A nanobody against a Nocardiopsis DUF3168 domain-containing protein

The target was a DUF3168 domain-containing protein from Nocardiopsis: MTVLDPSCPNLLATVISWHTQELPEVRAVTKNPATGQFKQAMPLVRFRPSPGGTSTWAGDTTTLLDVDWYDTSDDVLWASVRATTTVLERLAARHHAGLLVDDCAVHMVPGAAPYEDESVVRAFGVFRVTTRS

The starting nanobody, numbered sequentially rather than by an antibody scheme: QVQLQESGGGLVQAGGSLRLSCAVSGISSSTYANYWYRQAPGKQRELVAIIFIQGIIFYADSAKGRFTISRDNTKNTVYLQMDNLKPEDTAVYYCNAGLRLDSYWGQGTQVTVSS

Folding the sequences together gives this model.
């Protein structure tokens, strides 16, 4: 039975484990810290499954991951975006944390996104991840 | 006591090369991301390059293809090799070691590129 969960807990755990191993300078989470701790956790990247972004064919599961980056420095934000992209692309064709990742690639190129606190800069992008169970 | 000390700056003609060094003490260069910034007179400080803890490298657009960041963990030193220098590269160059909120700056080294 293929594990198909809207939150995709196996995939999120794998991506966070991989990202934390390869890029510890950018804190990887699935849920943003509380407001009083938010800036202290930066540079920050958040991974969430895109709503309705999972499909399965012949034992392969493709999941769209929403990726948000947060920082107080625009320069560091974009360095973090580039570094996360490199790290995620390196997960392709790799077995990590009990999951075989066939492919991991940009689906929607990261771009600047608005955020309510003017002292915070945000970027948003989408990655397509293909796994086998 | 954490200290970062830049060296290797100076005057060079356009098209020339310089190698900047950042000697790191009080922390290991391998446990922080290492940055090069520069600030030209009358301009805001800008990021030039980063080498992350695991060796991923980022270059700003102005540096790509001409500058190379590297790190020698046995000497606890970070380098910036600058080739094909242009007058626009004239600035004070700063190294930085950073991990989240921890941030340590050097005093800077002047690079002047004459036409």
């Amino acid at each position: 039975m293929t594990v198909l969960d809207p939150s995709c807990p196996n995939l999120l755990a794998t991506v966070i484990s991989w990202h934390t191993q390869e890029l510890p300078e950018v804190r990887a989470v699935t849920k943003n810290p509380a407001t009083g701790q938010f800036k202290q956790a930066m540079p920050l990247v958040r991974f969430r499954p895109s709503p309705g972004g999972t499909s399965t064919w012949a034992g392969d599961t493709t999941t769209l991951l929403d990726v948000d980056w947060y920082d107080t420095s625009d320069d560091v934000l974009w360095a973090s975006v580039r570094a996360t992209t490199t790290v995620l692309e390196r997960l392709a064709a790799r077995h990590h944390a009990g999951l075989l990742v066939d492919d991991c690639a940009v689906h929607m190129v990261p771009g600047a996104a608005p955020y309510e606190d003017e002292s915070v800069v945000r970027a948003f992008g989408v990655f397509r991840v293909t796994t086998r169970s | 006591q954490v200290q970062l000390q830049e060296s290797g700056g100076g005057l060079v003609q356009a098209g020339g090369s310089l190698r900047l060094s950042c000697a790191v003490s009080g922390i290991s260069s391998s446990t922080y991301a290492n940055y090069w910034y520069r600030q030209a007179p009358g301009k805001q400080r800008e990021l030039v390059a980063i080498i992350f803890i695991q060796g991923i490298i980022f270059y700003a657009d102005s540096a790509k293809g001409r500058f190379t960041i590297s790190r020698d963990n046995t000497k606890n030193t970070v380098y910036l090799q600058m080739d094909n220098l242009k007058p626009e590269d004239t600035a004070v160059y700063y190294c930085n070691a950073g991990l989240r909120l921890d941030s340590y700056w050097g005093q800077g080294t002047q690079v002047t590129v004459s036409s």

All structures and outcomes here were computed, not measured, with each predicted complex judged at its binding interface.

The first mutant combined F52->Y in CDR2 with R100->L in CDR3. F52 had rested against target L23, E25, A79 and A83, while R100 had hydrogen-bonded to the backbone of target P24 and lain against target R27. Predicted affinity rose relative to the starting design, and this mutant became the parent. Y52 kept the old contacts except A79, and L100 still touched R27 but lacked the hydrogen bond. Removing a positive charge beside an arginine plausibly helped, although neither change was tested alone.

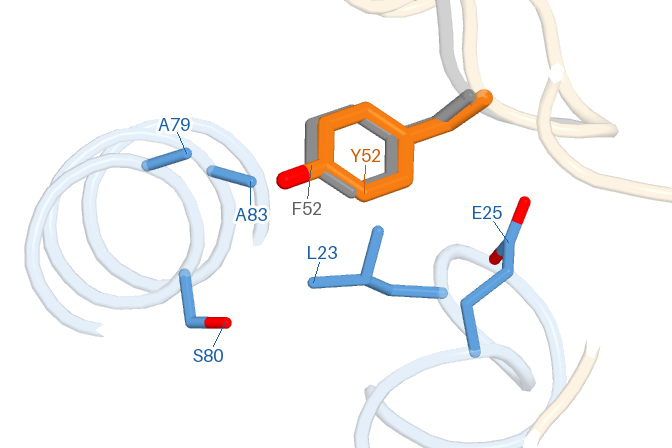
F52->Y beside target L23, E25, A79 and A83, with the old side chain gray, the new one orange and target residues blue. Throughout, dashed lines are the polar contacts of just the one model drawn; a bond that most other predictions lack is treated as absent in the text.

Next came A33->Q with I56->V. In the parent, A33 touched target E25 and I56 touched target A83. Carrying both changes, the binder was predicted to attach far less firmly, so the parent stayed. The mutant could not be placed reliably on the target. Glutamine may have crowded a small space, or valine may have reached less far, but their effects could not be separated.

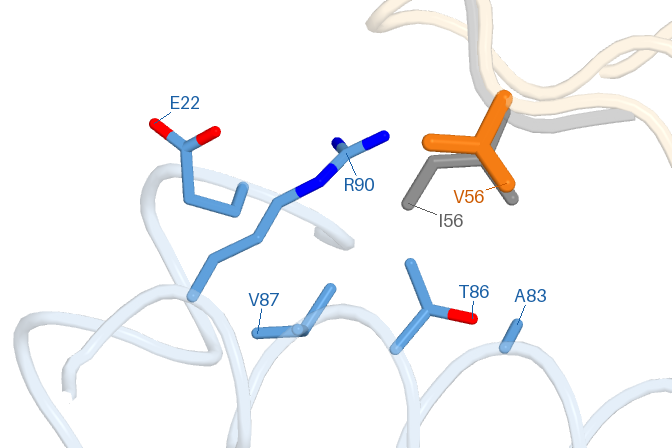
I56->V overlaid on the parent's pose, near target A83, T86 and V87.

F58->S replaced a CDR2 ring that lay against A79 and R82 on a target helix. The computed outcome was a large loss against the parent, and F58 was kept. Serine still reached A79 but no longer met R82. An aromatic ring can cover the long side chain of an arginine, and serine was probably too small to supply that packing.

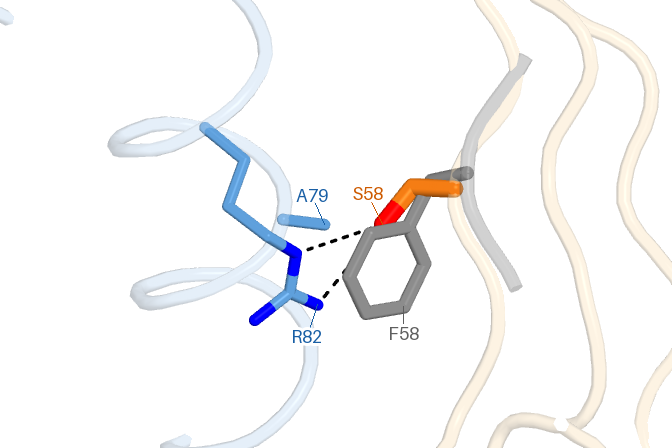
F58->S with target A79 and R82.

L99->R altered a CDR3 leucine that leaned on target E25. With this change, the modelled binder gripped much worse than the parent, which was retained. Although arginine and glutamate carry opposite charges, R99 found no lasting partner. The binder also lost the hydrogen bond from Q54 to target Q21 and the contact from L100 to target R27, suggesting a disturbance that spread beyond the changed position.

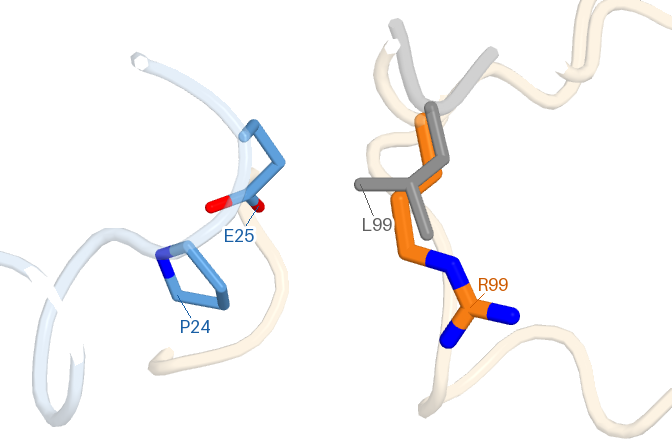
L99->R with target P24 and E25.

A33->K put a long, positive side chain in place of the CDR1 alanine that touched target E25. Predicted affinity fell far below the parent's, and the change was dropped. No trustworthy arrangement of the complex emerged. Taken with the earlier glutamine mutant, this suggested little room at position 33, even for a charge complementary to E25.

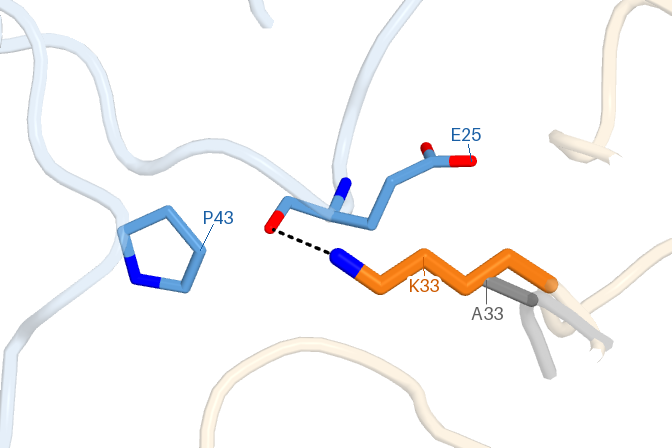
A33->K with target E25 and P43.

Q54->K changed a CDR2 glutamine that hydrogen-bonded to the backbone of target Q21 and rested on target E22. Carrying lysine, the binder was expected to attach more firmly, and it became the parent, with Y52 and L100 still in place. K54 stayed against E22 but gave up the bond to Q21, while Y52 gained a hydrogen bond to the backbone of target A79. A positive charge near E22, the new tyrosine bond, or both may have outweighed what was lost.

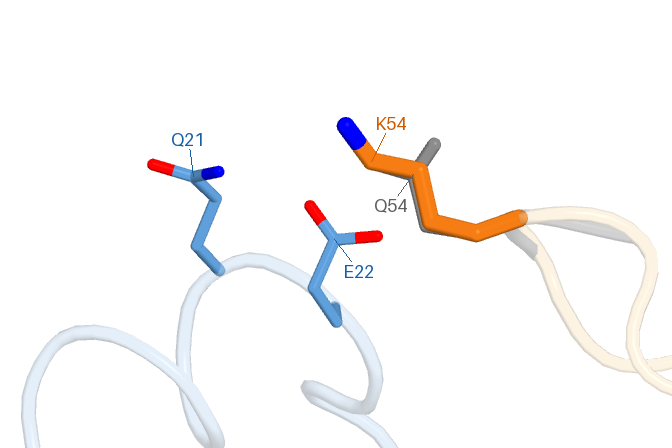
Q54->K with target Q21 and E22.

Y52->K replaced the ring that contacted target L23, E25 and A83 and bonded to the A79 backbone. Compared with the new parent, the predicted result was a heavy loss, so tyrosine remained. The binder's placement became uncertain. A flexible, charged chain probably could not stand in for a broad ring spanning a target loop and helix.

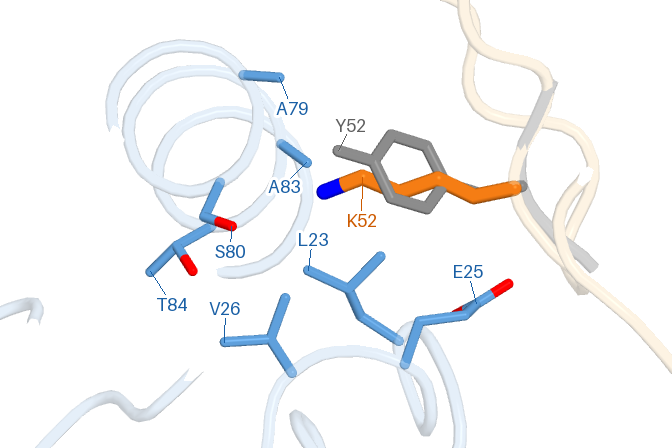
Y52->K superimposed on the parent's pose, among target L23, E25, A79 and A83.

G98->K added a side chain to a CDR3 glycine that only grazed target E25. With lysine there, the binder's computed grip was worse, and the parent stood. K98 made no consistent contact, Y52 lost its bond to target A79, and L99 lost the packing it now had on target P24 and E25. Glycine's small size or backbone freedom may have let its neighbours settle against the target.

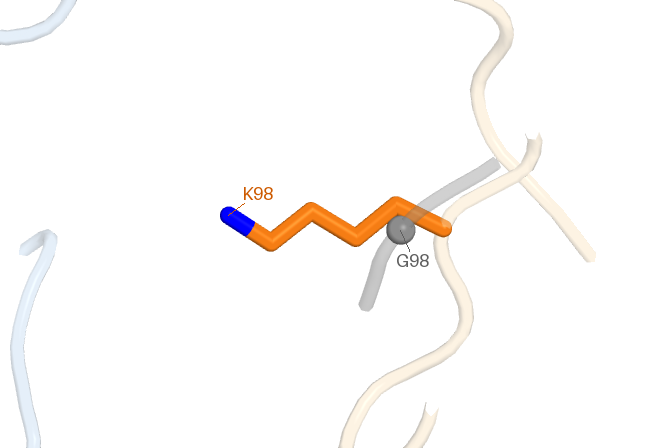
G98->K, with no target residue near enough to be drawn.

I53->Y enlarged a CDR2 residue that lay against target E25 and hydrogen-bonded to it through the binder's backbone. Modelled affinity dropped steeply relative to the parent, and I53 was retained. Y53 preserved the backbone bond but packed against target P24 instead of E25. The ring may have fitted this loop less well than isoleucine did, though that modest shift in contacts hardly explained so large a drop.

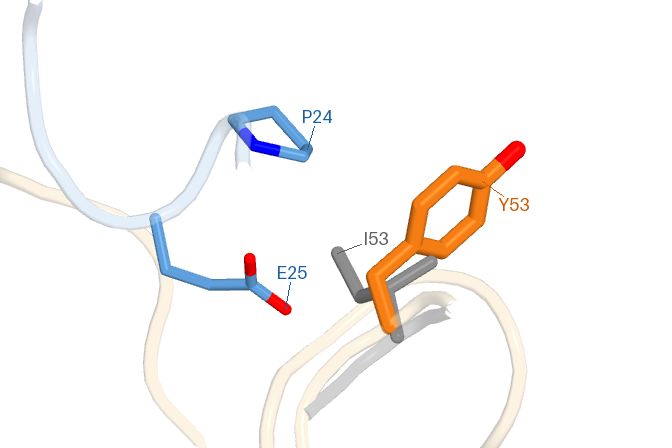
I53->Y with target P24 and E25.

Y52->N was paired with L99->N. The tyrosine had touched target L23, E25 and A83 and bonded to A79, and the leucine had covered target P24 and E25. Carrying the asparagines, the binder was predicted to hold far less firmly, and neither was kept. There was no dependable structure to inspect. Smaller polar residues probably supplied too little packing surface, but either change could have dominated.

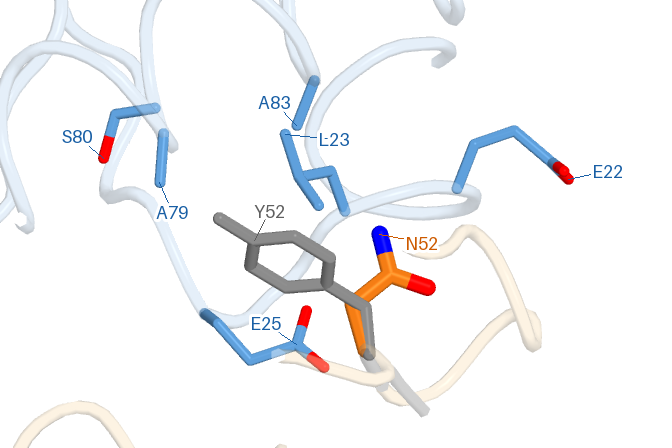
Y52->N laid over the parent's pose, near target L23, E25, A79 and A83.

Another mutant combined Y52->I with L99->K, again replacing the ring between the target's loop and helix and the leucine on target P24 and E25. The computed outcome was a large loss, leaving the parent unchanged. No binding geometry was predicted with confidence. Isoleucine is hydrophobic but lacks tyrosine's ring and hydroxyl, and lysine brings a charge as arginine had at 99, so both were plausible causes.

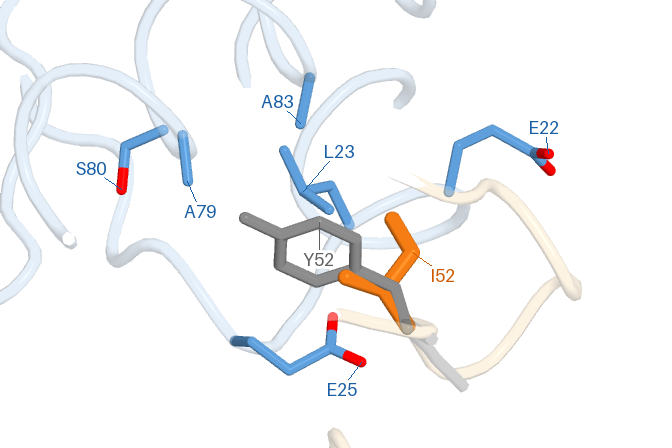
Y52->I placed on the parent's pose, beside target L23, E25, A79 and A83.

I50->F introduced a ring at a CDR2 position that just brushed target A79. With phenylalanine, the binder was expected to grip far worse than the parent, and the change was discarded. The prediction left its position on the target unresolved. Light contact need not mean spare room, and the ring may have crowded nearby binder residues.

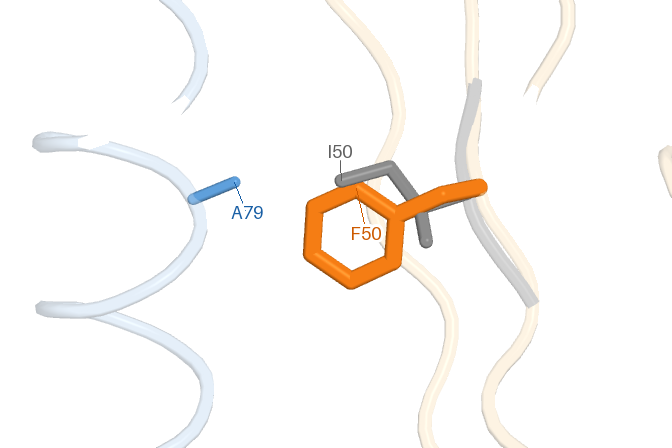
I50->F overlaid on the parent's pose, with target A79.

I50->L and I53->L were then made together. I50 had skimmed target A79, and I53 had supplied packing and a backbone hydrogen bond to target E25. Predicted affinity fell relative to the parent, so both isoleucines stayed. L50 still skimmed A79, while L53 kept its interactions with E25 and added target P24. These contacts did not explain the decline. Isoleucine's branching close to the backbone may have mattered at either site.

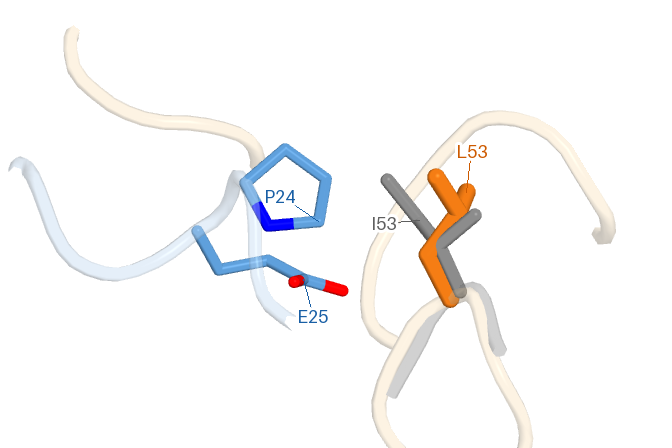
I53->L with target P24 and E25.

I56->K came with L101->V. In this parent, I56 rested on target A83 and T86, and L101 in CDR3 met target Q40. Carrying the pair, the modelled binder attached much less firmly, and the mutant was set aside. Its contacts could not be read reliably. A charge against the helix or a shorter reach toward Q40 could have been responsible.

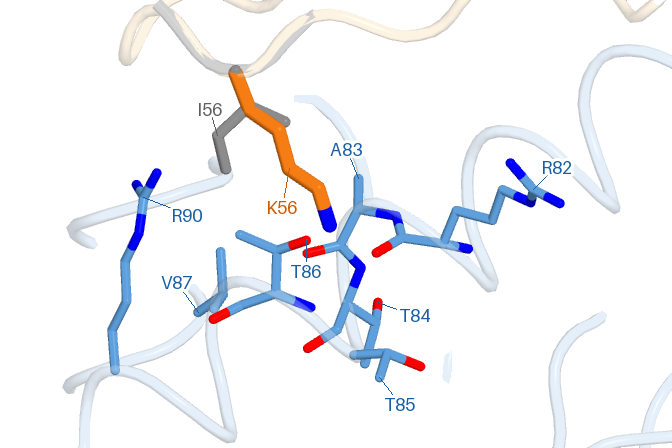
I56->K superimposed on the parent's pose, near target A83, T86 and R90.

G98->H placed a ring on the glycine that lightly touched target E25. Against the parent, the predicted outcome was a loss, and glycine was kept. H98 made only glancing contact with target P43, while Y52 lost its bond to target A79 and L99 came away from target P24. Lysine had cost these same interactions, supporting the idea that a bulky side chain here unsettled the surrounding interface.

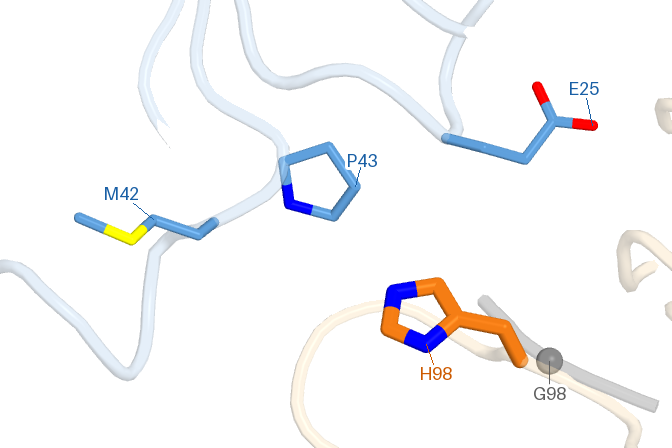
G98->H with target E25, M42 and P43.

Y52->V was combined with L101->I. Y52 had lain against target L23, E25 and A83 with its bond to A79, and L101 had touched target Q40. With these changes, the computed grip was far worse, and the parent remained. No convincing bound arrangement was found. Losing the tyrosine was a likely cause, given the other mutants that removed it, but a contribution from I101 could not be excluded.

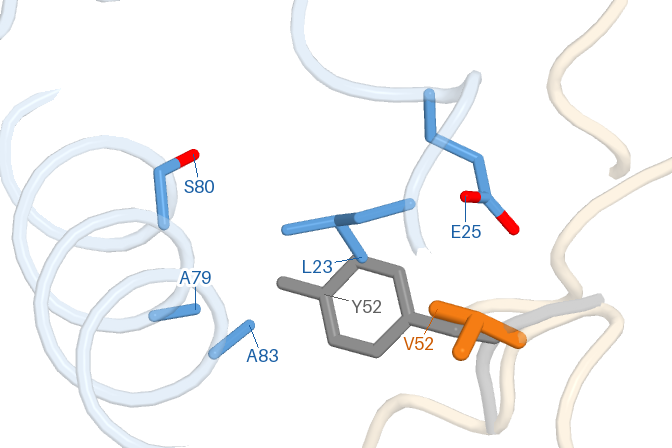
Y52->V laid over the parent's pose, among target L23, E25, A79 and A83.

The best design overall carried F52->Y, Q54->K and R100->L. It was predicted to bind far better than the starting nanobody, and its interface was modelled with confidence.

Its sequence was: QVQLQESGGGLVQAGGSLRLSCAVSGISSSTYANYWYRQAPGKQRELVAIIYIKGIIFYADSAKGRFTISRDNTKNTVYLQMDNLKPEDTAVYYCNAGLLLDSYWGQGTQVTVSS

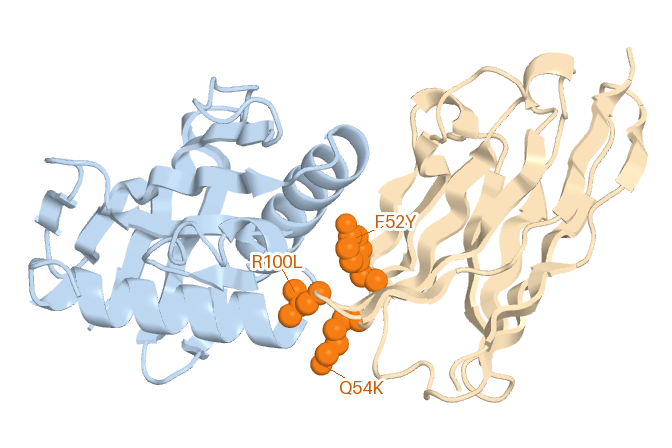
The whole final complex, with the target pale blue, the binder pale orange and side chains that differ from the start as orange spheres.

The predictions favored a binder that covered both the target loop from L23 to E25 and the helix face from A79 to T86. At the centre, they favored an aromatic residue at binder position 52, where tyrosine could span both surfaces and hydrogen-bond to the target's A79 backbone. Around it, they favored isoleucine at 53 and leucine at 99 against the loop, and phenylalanine at 58 against the helix. The binder's I56 and L101 added hydrophobic contacts, though these positions were changed only in pairs.

The preferred charge depended on the site. The predictions favored lysine at binder position 54 beside target E22 and, less certainly, neutral leucine at 100 beside target R27. They disfavored positive residues at binder positions 33, 52, 98 and 99, despite the nearby target E25, which seemed better served by close packing and a backbone hydrogen bond. They also argued for keeping the binder's A33 and G98 small, avoiding rings at 50 and 53, and preserving the rings at 52 and 58.